A minibinder against a nuclear transport factor 2 family protein

The binder covers a surface where a short helix, neighbouring strands and loops, and the end of the target chain come together, forming a nonpolar patch with a polar, partly charged rim. The target is a nuclear transport factor 2 family protein from Bacillota, and the binder is a helical protein of 65 residues. All structures and changes in binding described here are computed, not measured.

Target sequence: MENKFEEKIKNRLHRAWEEWKPGYEDWIKWSDGLYAPDATIIAIGDEPQRFKDYQKSMKDQRDMFAMDMGAIENCVAEDKTVAISYKMYLTPNQTMGKLEAGKTITIKVTEFNTFAEIPGYDEPMVTRLELISNSL

Starting binder sequence: SLTPAEEADILIDKAEELAKKVKDPKKKKEMLDAVKFVRKKGKGVGRFYLDIAKAMVEEFEELLQ

Here is the predicted structure of the unmutated complex.
């Protein structure tokens, strides 16, 4: 018998991917709807960040790259965590060595999203994101 | 040992030194503009900061060969 919460959080992430938009203001609204206010964000190679610091980093990233998100390619849930893989498309806004302005780079991302039911929210919220990707 | 951000800072300084050696004025300006942009914006992009610094040094070294 399938775990009902595992199915719920898988469906939540699939819906999140359907709703994702590239613009920063739209992404802020999207991220506020998915991540708990005190969520921990861990990108491999960085120190853990608070969610609000992650949002600021995403502004800085969008100042350097146009960003677009590919579809979920793999999705596995266990207990409170969903592991997904997808592609992210980064287009430099300015040439930076061999990273050419206007020339899109594809990176592969794998992430683990840990969910919890939080009072005051109608849906499960991500409390911990761990992600890894290949280098640029 | 160096953090990735510290390593990136060192590589960006190296990229600037390499750019200053370029003889073509147009190419030199493009390279120095890229260094300036990365110094201004790059620390905010987390793990990509080191990747960008490496990409600049690699390309700038190739151009000086």
């Amino acid at each position: 018998m399938e775990n009902k919460f595992e199915e719920k959080i898988k469906n939540r992430l699939h819906r999140a991917w359907e709703e994702w938009k590239p613009g920063y203001e739209d992404w802020i609204k999207w991220s506020d709807g998915l991540y708990a206010p005190d969520a921990t964000i861990i990108a491999i190679g960085d120190e853990p960040q608070r969610f609000k610091d992650y949002q600021k980093s995403m502004k800085d990233q969008r100042d350097m790259f146009a960003m677009d998100m590919g579809a979920i390619e793999n999705c596995v849930a266990e207990d409170k965590t969903v592991a997904i893989s997808y592609k992210m498309y980064l287009t430099p806004n300015q040439t930076m060595g061999k990273l050419e302005a206007g020339k899109t780079i594809t990176i592969k991302v794998t992430e683990f999203n840990t969910f919890a039911e939080i009072p005051g929210y109608d849906e499960p919220m991500v409390t911990r994101l761990e992600l890894i990707s290949n280098s640029l | 040992s160096l953090t990735p951000a510290e390593e990136a800072d060192i590589l960006i300084d190296k990229a600037e030194e390499l750019a200053k050696k370029v003889k073509d004025p147009k190419k030199k300006k493009e390279m120095l503009d890229a260094v300036k942009f990365v110094r201004k914006k790059g620390k905010g992009v987390g793990r990509f900061y080191l990747d960008i610094a490496k990409a600049m040094v690699e390309e700038f070294e190739e151009l000086l060969q």

The patch includes the target's Met64, Phe65, Met96 and Leu99, with Asp60 and Asp63 on one edge and Lys98 on another. The binder meets it with its second and third helices and the loop between them. All substitutions are in the binder, and each variant is built on, and compared with, the best design so far.

With F37L in place, predicted binding falls sharply. The binder's Phe37, in the second helix, lies against the target's Met64, Gln94 and Met96. Leucine is smaller and may cover them less well in this setting, but the variant cannot be placed reliably on the target.

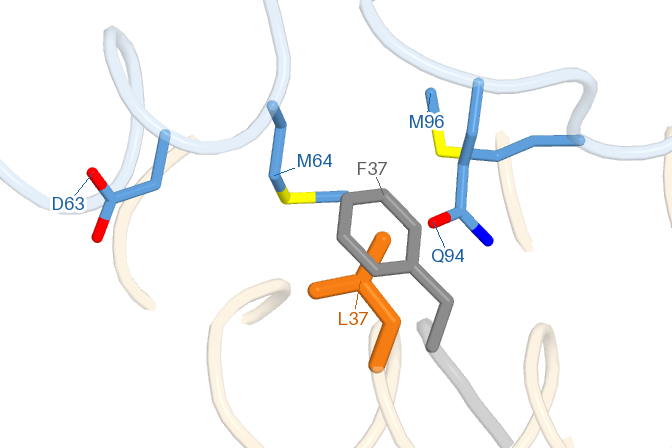
F37L beside the target's Asp63, Met64, Gln94 and Met96, with the old side chain gray, the new one orange and target residues blue. The close-ups each come from a single predicted structure, whose polar contacts are dashed; the text follows the consensus of the predictions, so the two can differ.

The binder bearing R47L+D51E is predicted to stick less well than the best design so far. In the third helix, its Arg47 hydrogen-bonds to the target's Ser133 and its Asp51 to the backbone of the target's Leu136. Leucine cannot make the first bond, and the longer glutamate may overshoot the second, though the new arrangement is uncertain.

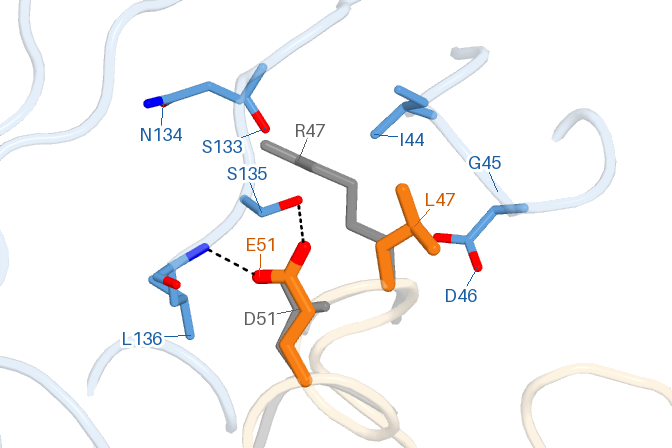
R47L+D51E near the target's Asp46, Ser133, Ser135 and Leu136.

With R47Y+E59T, the binder's modelled hold loosens. Tyrosine removes the charge of the binder's Arg47, while threonine shortens Glu59, which rests against the target's Gly97 and Lys98. Either could matter, and no dependable model of the complex distinguishes them.

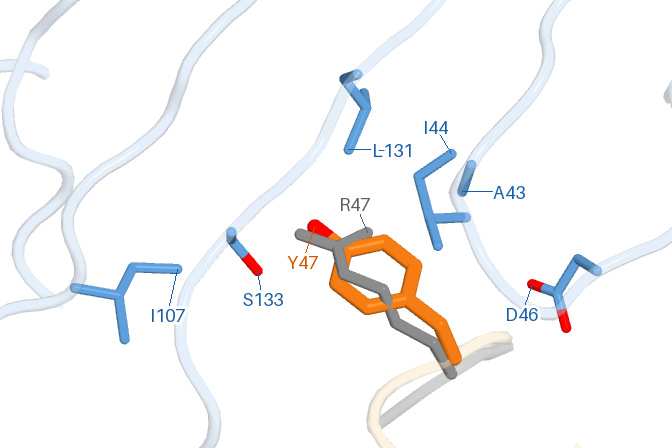
R47Y near the target's Asp46, Leu131 and Ser133.

For G46I+D51N+I52A, the prediction is much worse binding. The binder's Ile52 sits amid the target's Met64, Phe65, Met96 and Leu99, where alanine would probably leave a hollow. The variant also adds bulk at the start of the third helix and neutralizes the binder's Asp51, and its position on the target is unresolved.

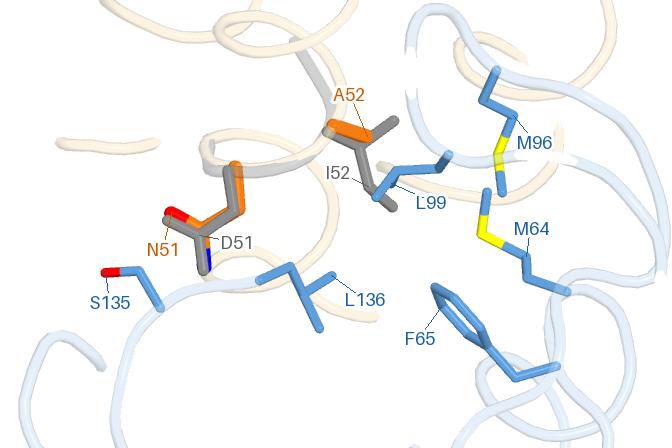
I52A and D51N, laid onto the earlier design's pose, near the target's Met64, Phe65, Met96, Leu99 and Leu136.

The predicted effect of F37L+V45H+A55E is weaker binding. Besides trimming the binder's Phe37, this puts histidine in place of a loop valine that touches the target's Asp60, Gln61 and Met64, and a charge where alanine meets the target's Leu99. These nonpolar contacts may suffer, but the model is too uncertain to show it.

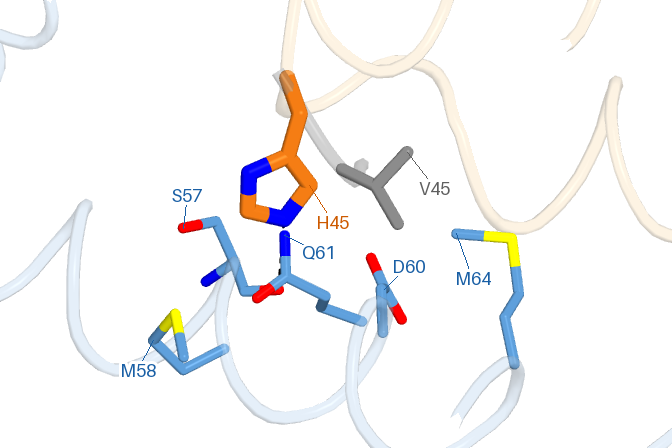
V45H near the target's Asp60, Gln61 and Met64.

The V38A+F60H variant is expected to bind far less avidly than the best design so far. The binder's Val38 touches the target's Met96, while its Phe60 only grazes the target's Gly97. Both substitutions remove nonpolar surface, which could affect the interface or the binder's own fold; no clear binding arrangement emerges.

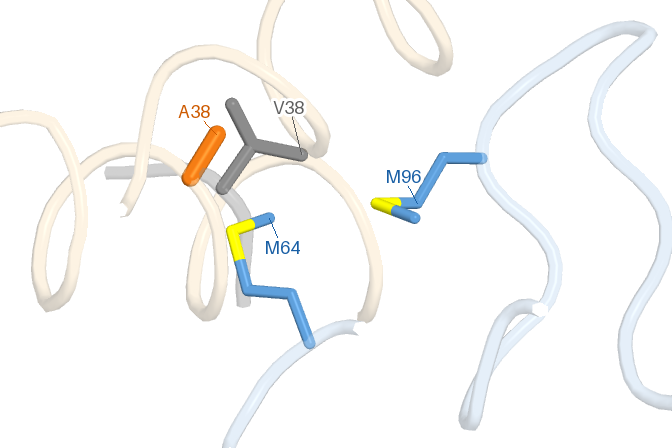
V38A, laid onto the earlier design's pose, near the target's Met64 and Met96.

With G46A in place, computed binding falls. The alanine gains a backbone hydrogen bond to the target's Asp46, and the binder's Lys41 gains a salt bridge to the target's Asp60. However, the binder's Gly44, Val45 and Phe48 lose contacts with the target's Ser57, Asp60 and Gln61, respectively, suggesting that the added methyl shifts the loop unfavorably here.

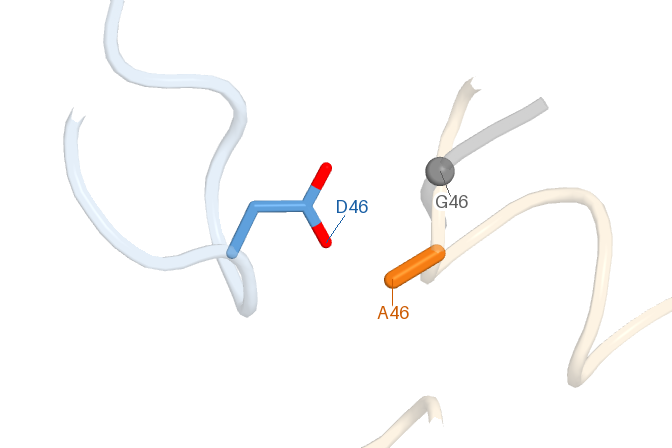
G46A beside the target's Asp46.

The binder bearing F48M+I52V+F60Y is predicted to stick far better than the best design so far. Its Phe48 touches the target's Gln61, Leu90, Ile107 and Leu136, whereas the new methionine touches Gln61 and Phe65. Valine keeps the nonpolar partners of the isoleucine, and tyrosine still only skims the target's Gly97, which the binder's Met56 now touches. Slimmer side chains may let the third helix settle better, although no single substitution can be credited. All three are carried forward.

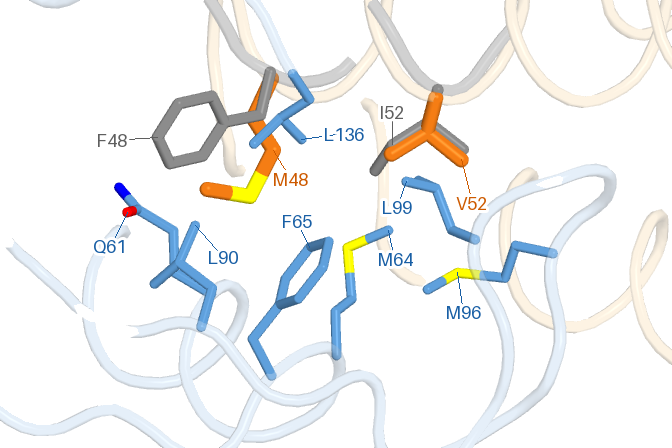
F48M and I52V among the target's Gln61, Met64, Phe65, Leu90, Met96, Leu99 and Leu136.

With F37Y+D51Q, the predicted hold loosens greatly. Tyrosine keeps the contacts of phenylalanine and adds a hydrogen bond to the backbone of the target's Asp63. Glutamine loses the aspartate's contact with the target's Ser135 and its hydrogen bond to Leu136, and the binder's Lys41 lies less closely against the target's Asp63. The new bond evidently does not make up for the other changes.

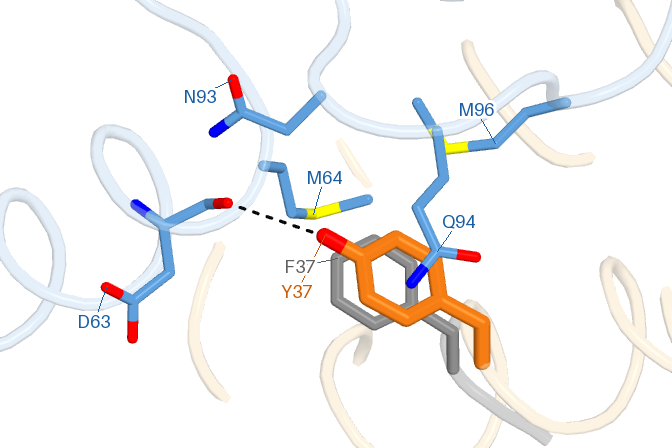
F37Y near the target's Asp63, Met64, Gln94 and Met96.

For F37L, now on the altered third helix, the prediction is better binding. Leucine keeps the target's Met64 and Gln94 but gives up Met96, which the binder's Ala34 now touches. The binder's Ala55 also gains a backbone hydrogen bond with the target's Lys98. This substitution fared very poorly in the starting design, so its value appears to depend on how the rest of the binder sits. It is kept.

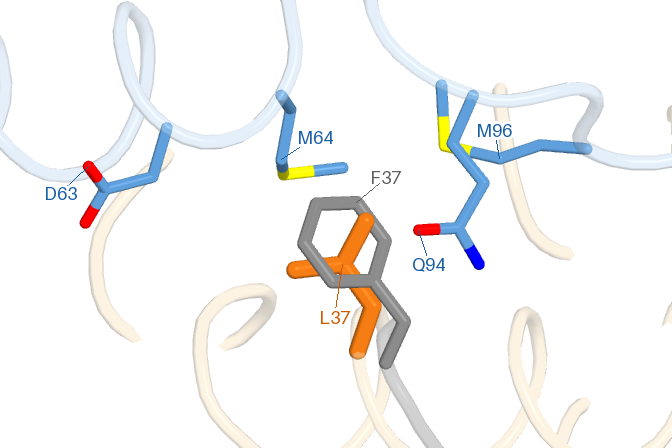
F37L near the target's Asp63, Met64, Gln94 and Met96.

The predicted effect of M56F is much weaker binding. The binder's Met56, in the third helix, rests on the target's Met96. A rigid ring may not fit where a flexible chain does, though there is no trustworthy placement to confirm this.

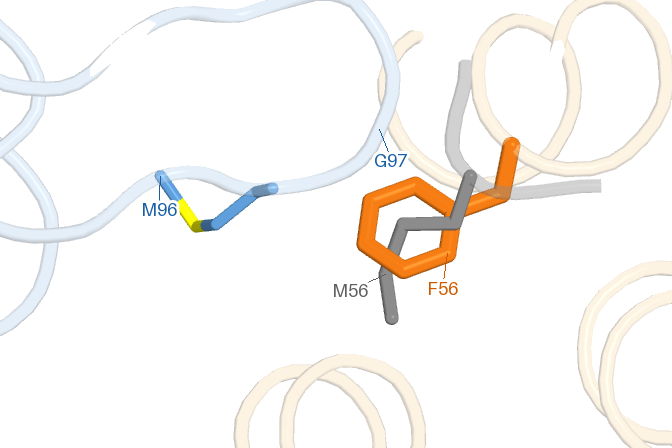
M56F beside the target's Met96 and Gly97.

The R47T+V52I variant is predicted to bind less avidly than the best design so far. Threonine keeps the backbone bond to the target's Asp46 and adds contact with its Gly45. Isoleucine has the same partners as valine, but the bond between the binder's Ala55 and the target's Lys98 disappears. The extra carbon may prop the helix away, though the threonine could also be responsible.

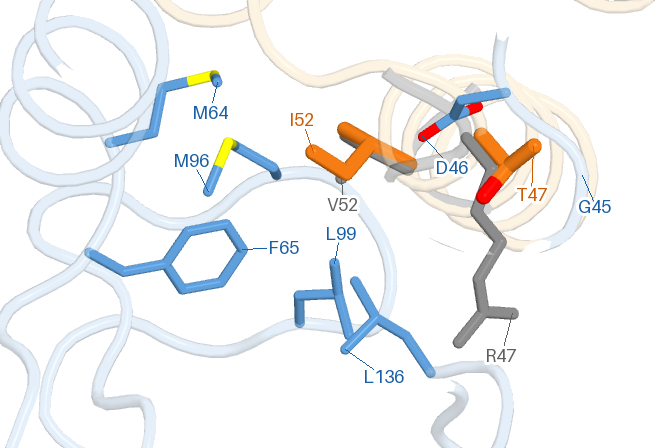
R47T and V52I near the target's Gly45, Asp46, Met64, Phe65, Met96 and Leu99.

With Y60R in place, predicted binding falls steeply. The binder's Tyr60 hardly reaches the target's Gly97, arginine finds no lasting partner, and the binder's Glu59 loses contact with the target's Lys98. These small changes do not explain so large an effect; the ring may support the binder's own fold.

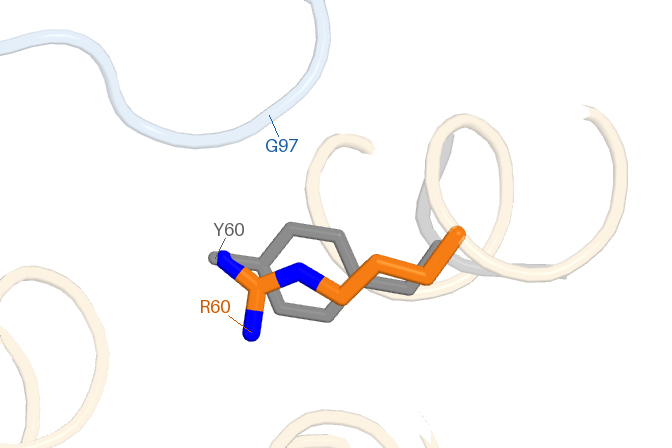
Y60R near the target's Gly97.

The binder bearing V52L is expected to stick far less well than the best design so far. Leucine retains the target's Met64 and Phe65 but trades Met96 and Leu99 for Leu136. The binder also loses its hydrogen bonds from Asp51 and Ala55 and the salt bridge from Lys41 to the target's Asp60. A longer, differently branched side chain at the center seems to disturb the whole rim.

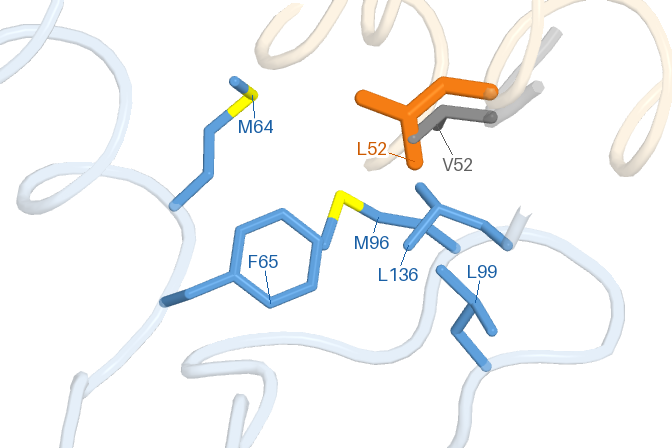
V52L among the target's Met64, Phe65, Met96, Leu99 and Leu136.

With G46A+E62R, the modelled hold tightens. Alanine again adds a backbone hydrogen bond to the target's Asp46, while the binder's Val45 and Met48 shed some contacts. Near the binder's end, arginine gives up the salt bridge from Glu62 to the target's Lys98 and has no stable partner. The contacts do not readily explain the gain, and since G46A alone weakened predicted binding earlier, either the new setting or the arginine may matter. Both substitutions are carried forward.

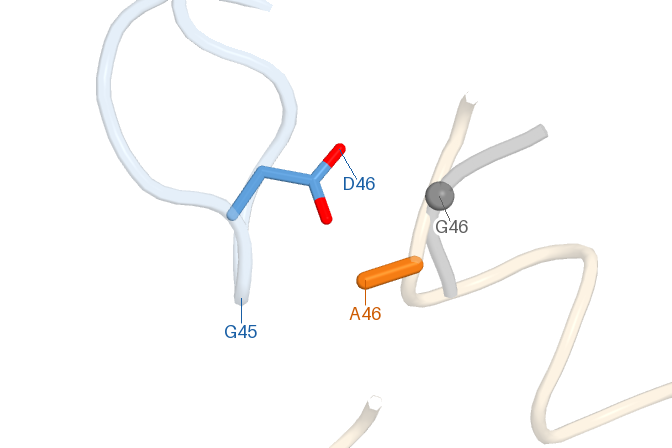
G46A beside the target's Gly45 and Asp46.

For K41H, the prediction is worse binding. The binder's Lys41, in the second helix, forms salt bridges with the target's Asp60 and Asp63. Histidine touches the same residues but offers hydrogen bonds instead, suggesting that this acidic edge prefers a full positive charge.

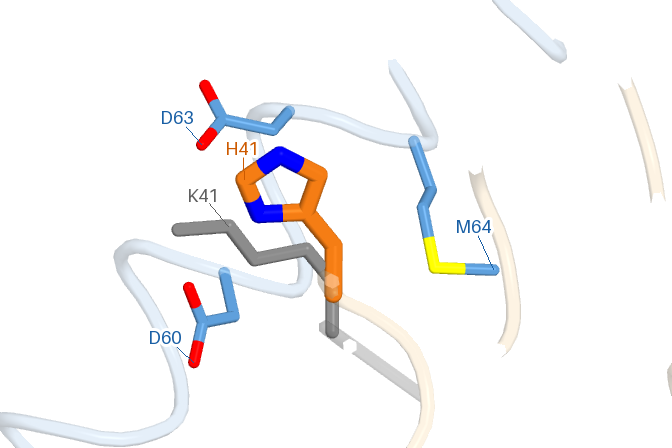
K41H near the target's Asp60, Asp63 and Met64.

The computed effect of A34L is much weaker binding. The binder's Ala34, also in the second helix, touches the target's Met96, and leucine reaches Gln94 as well. But the binder's Leu37, Val38 and Met48 lose the target's Met64, Met96 and Leu136, respectively, as though the larger side chain wedges the surfaces apart.

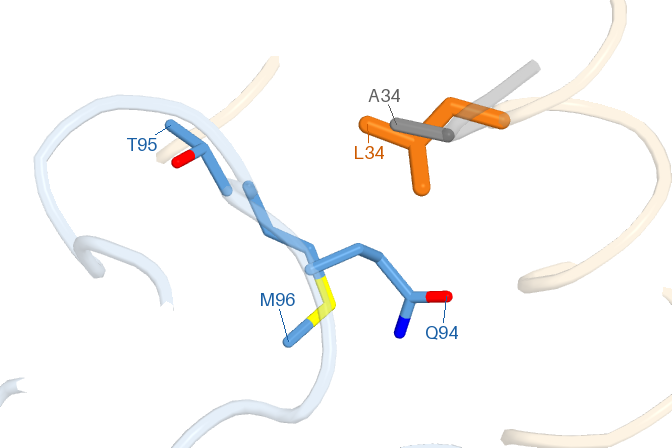
A34L beside the target's Gln94, Thr95 and Met96.

The A34T+G44Q variant is expected to bind far less avidly than the best design so far. Threonine adds bulk and polarity beside the target's Met96. Glutamine replaces a loop glycine whose backbone hydrogen-bonds to the target's Gln49 and Ser57, perhaps from a conformation that other residues adopt poorly. The modelled complex is too uncertain to separate these effects.

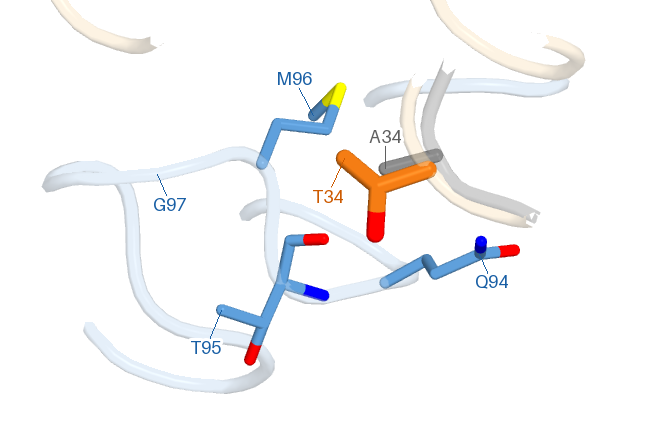
A34T, laid onto the earlier design's pose, near the target's Gln94, Thr95, Met96 and Gly97.

The best design overall carries F37L+G46A+F48M+I52V+F60Y+E62R. It is predicted to bind far better than the starting design, and its interface is modelled with confidence.

Final binder sequence: SLTPAEEADILIDKAEELAKKVKDPKKKKEMLDAVKLVRKKGKGVARMYLDVAKAMVEEYERLLQ

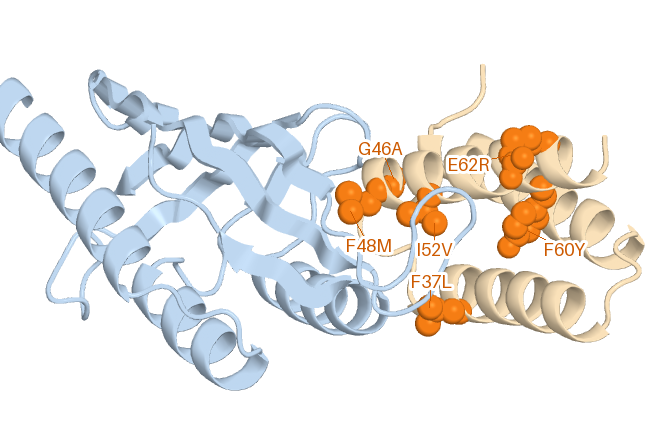
The whole final complex, with the target pale blue, the binder pale orange and the side chains that differ from the start as orange spheres.

The predictions favor nonpolar side chains of modest size over this target's patch. The binder's Val52 occupies the center, against the target's Met64, Phe65, Met96 and Leu99, with Met48 beside it. The binder's Ala34, Val38 and Met56 surround the target's Met96, and Leu37 covers the target's Met64, although that leucine is favored only with the altered third helix.

At the rim, they favor a positive Lys41 on the binder facing the target's Asp60 and Asp63, and the binder's Glu58 and Glu59 beside the target's Lys98. The binder's Gly44, Ala46, Asp51 and Ala55 supply hydrogen bonds involving backbone atoms, though the preferences at these positions are less firmly established. The changes to avoid are extra bulk at binder positions 34, 52 and 56, loss of the charge at 41, and arginine in place of the aromatic ring at 60.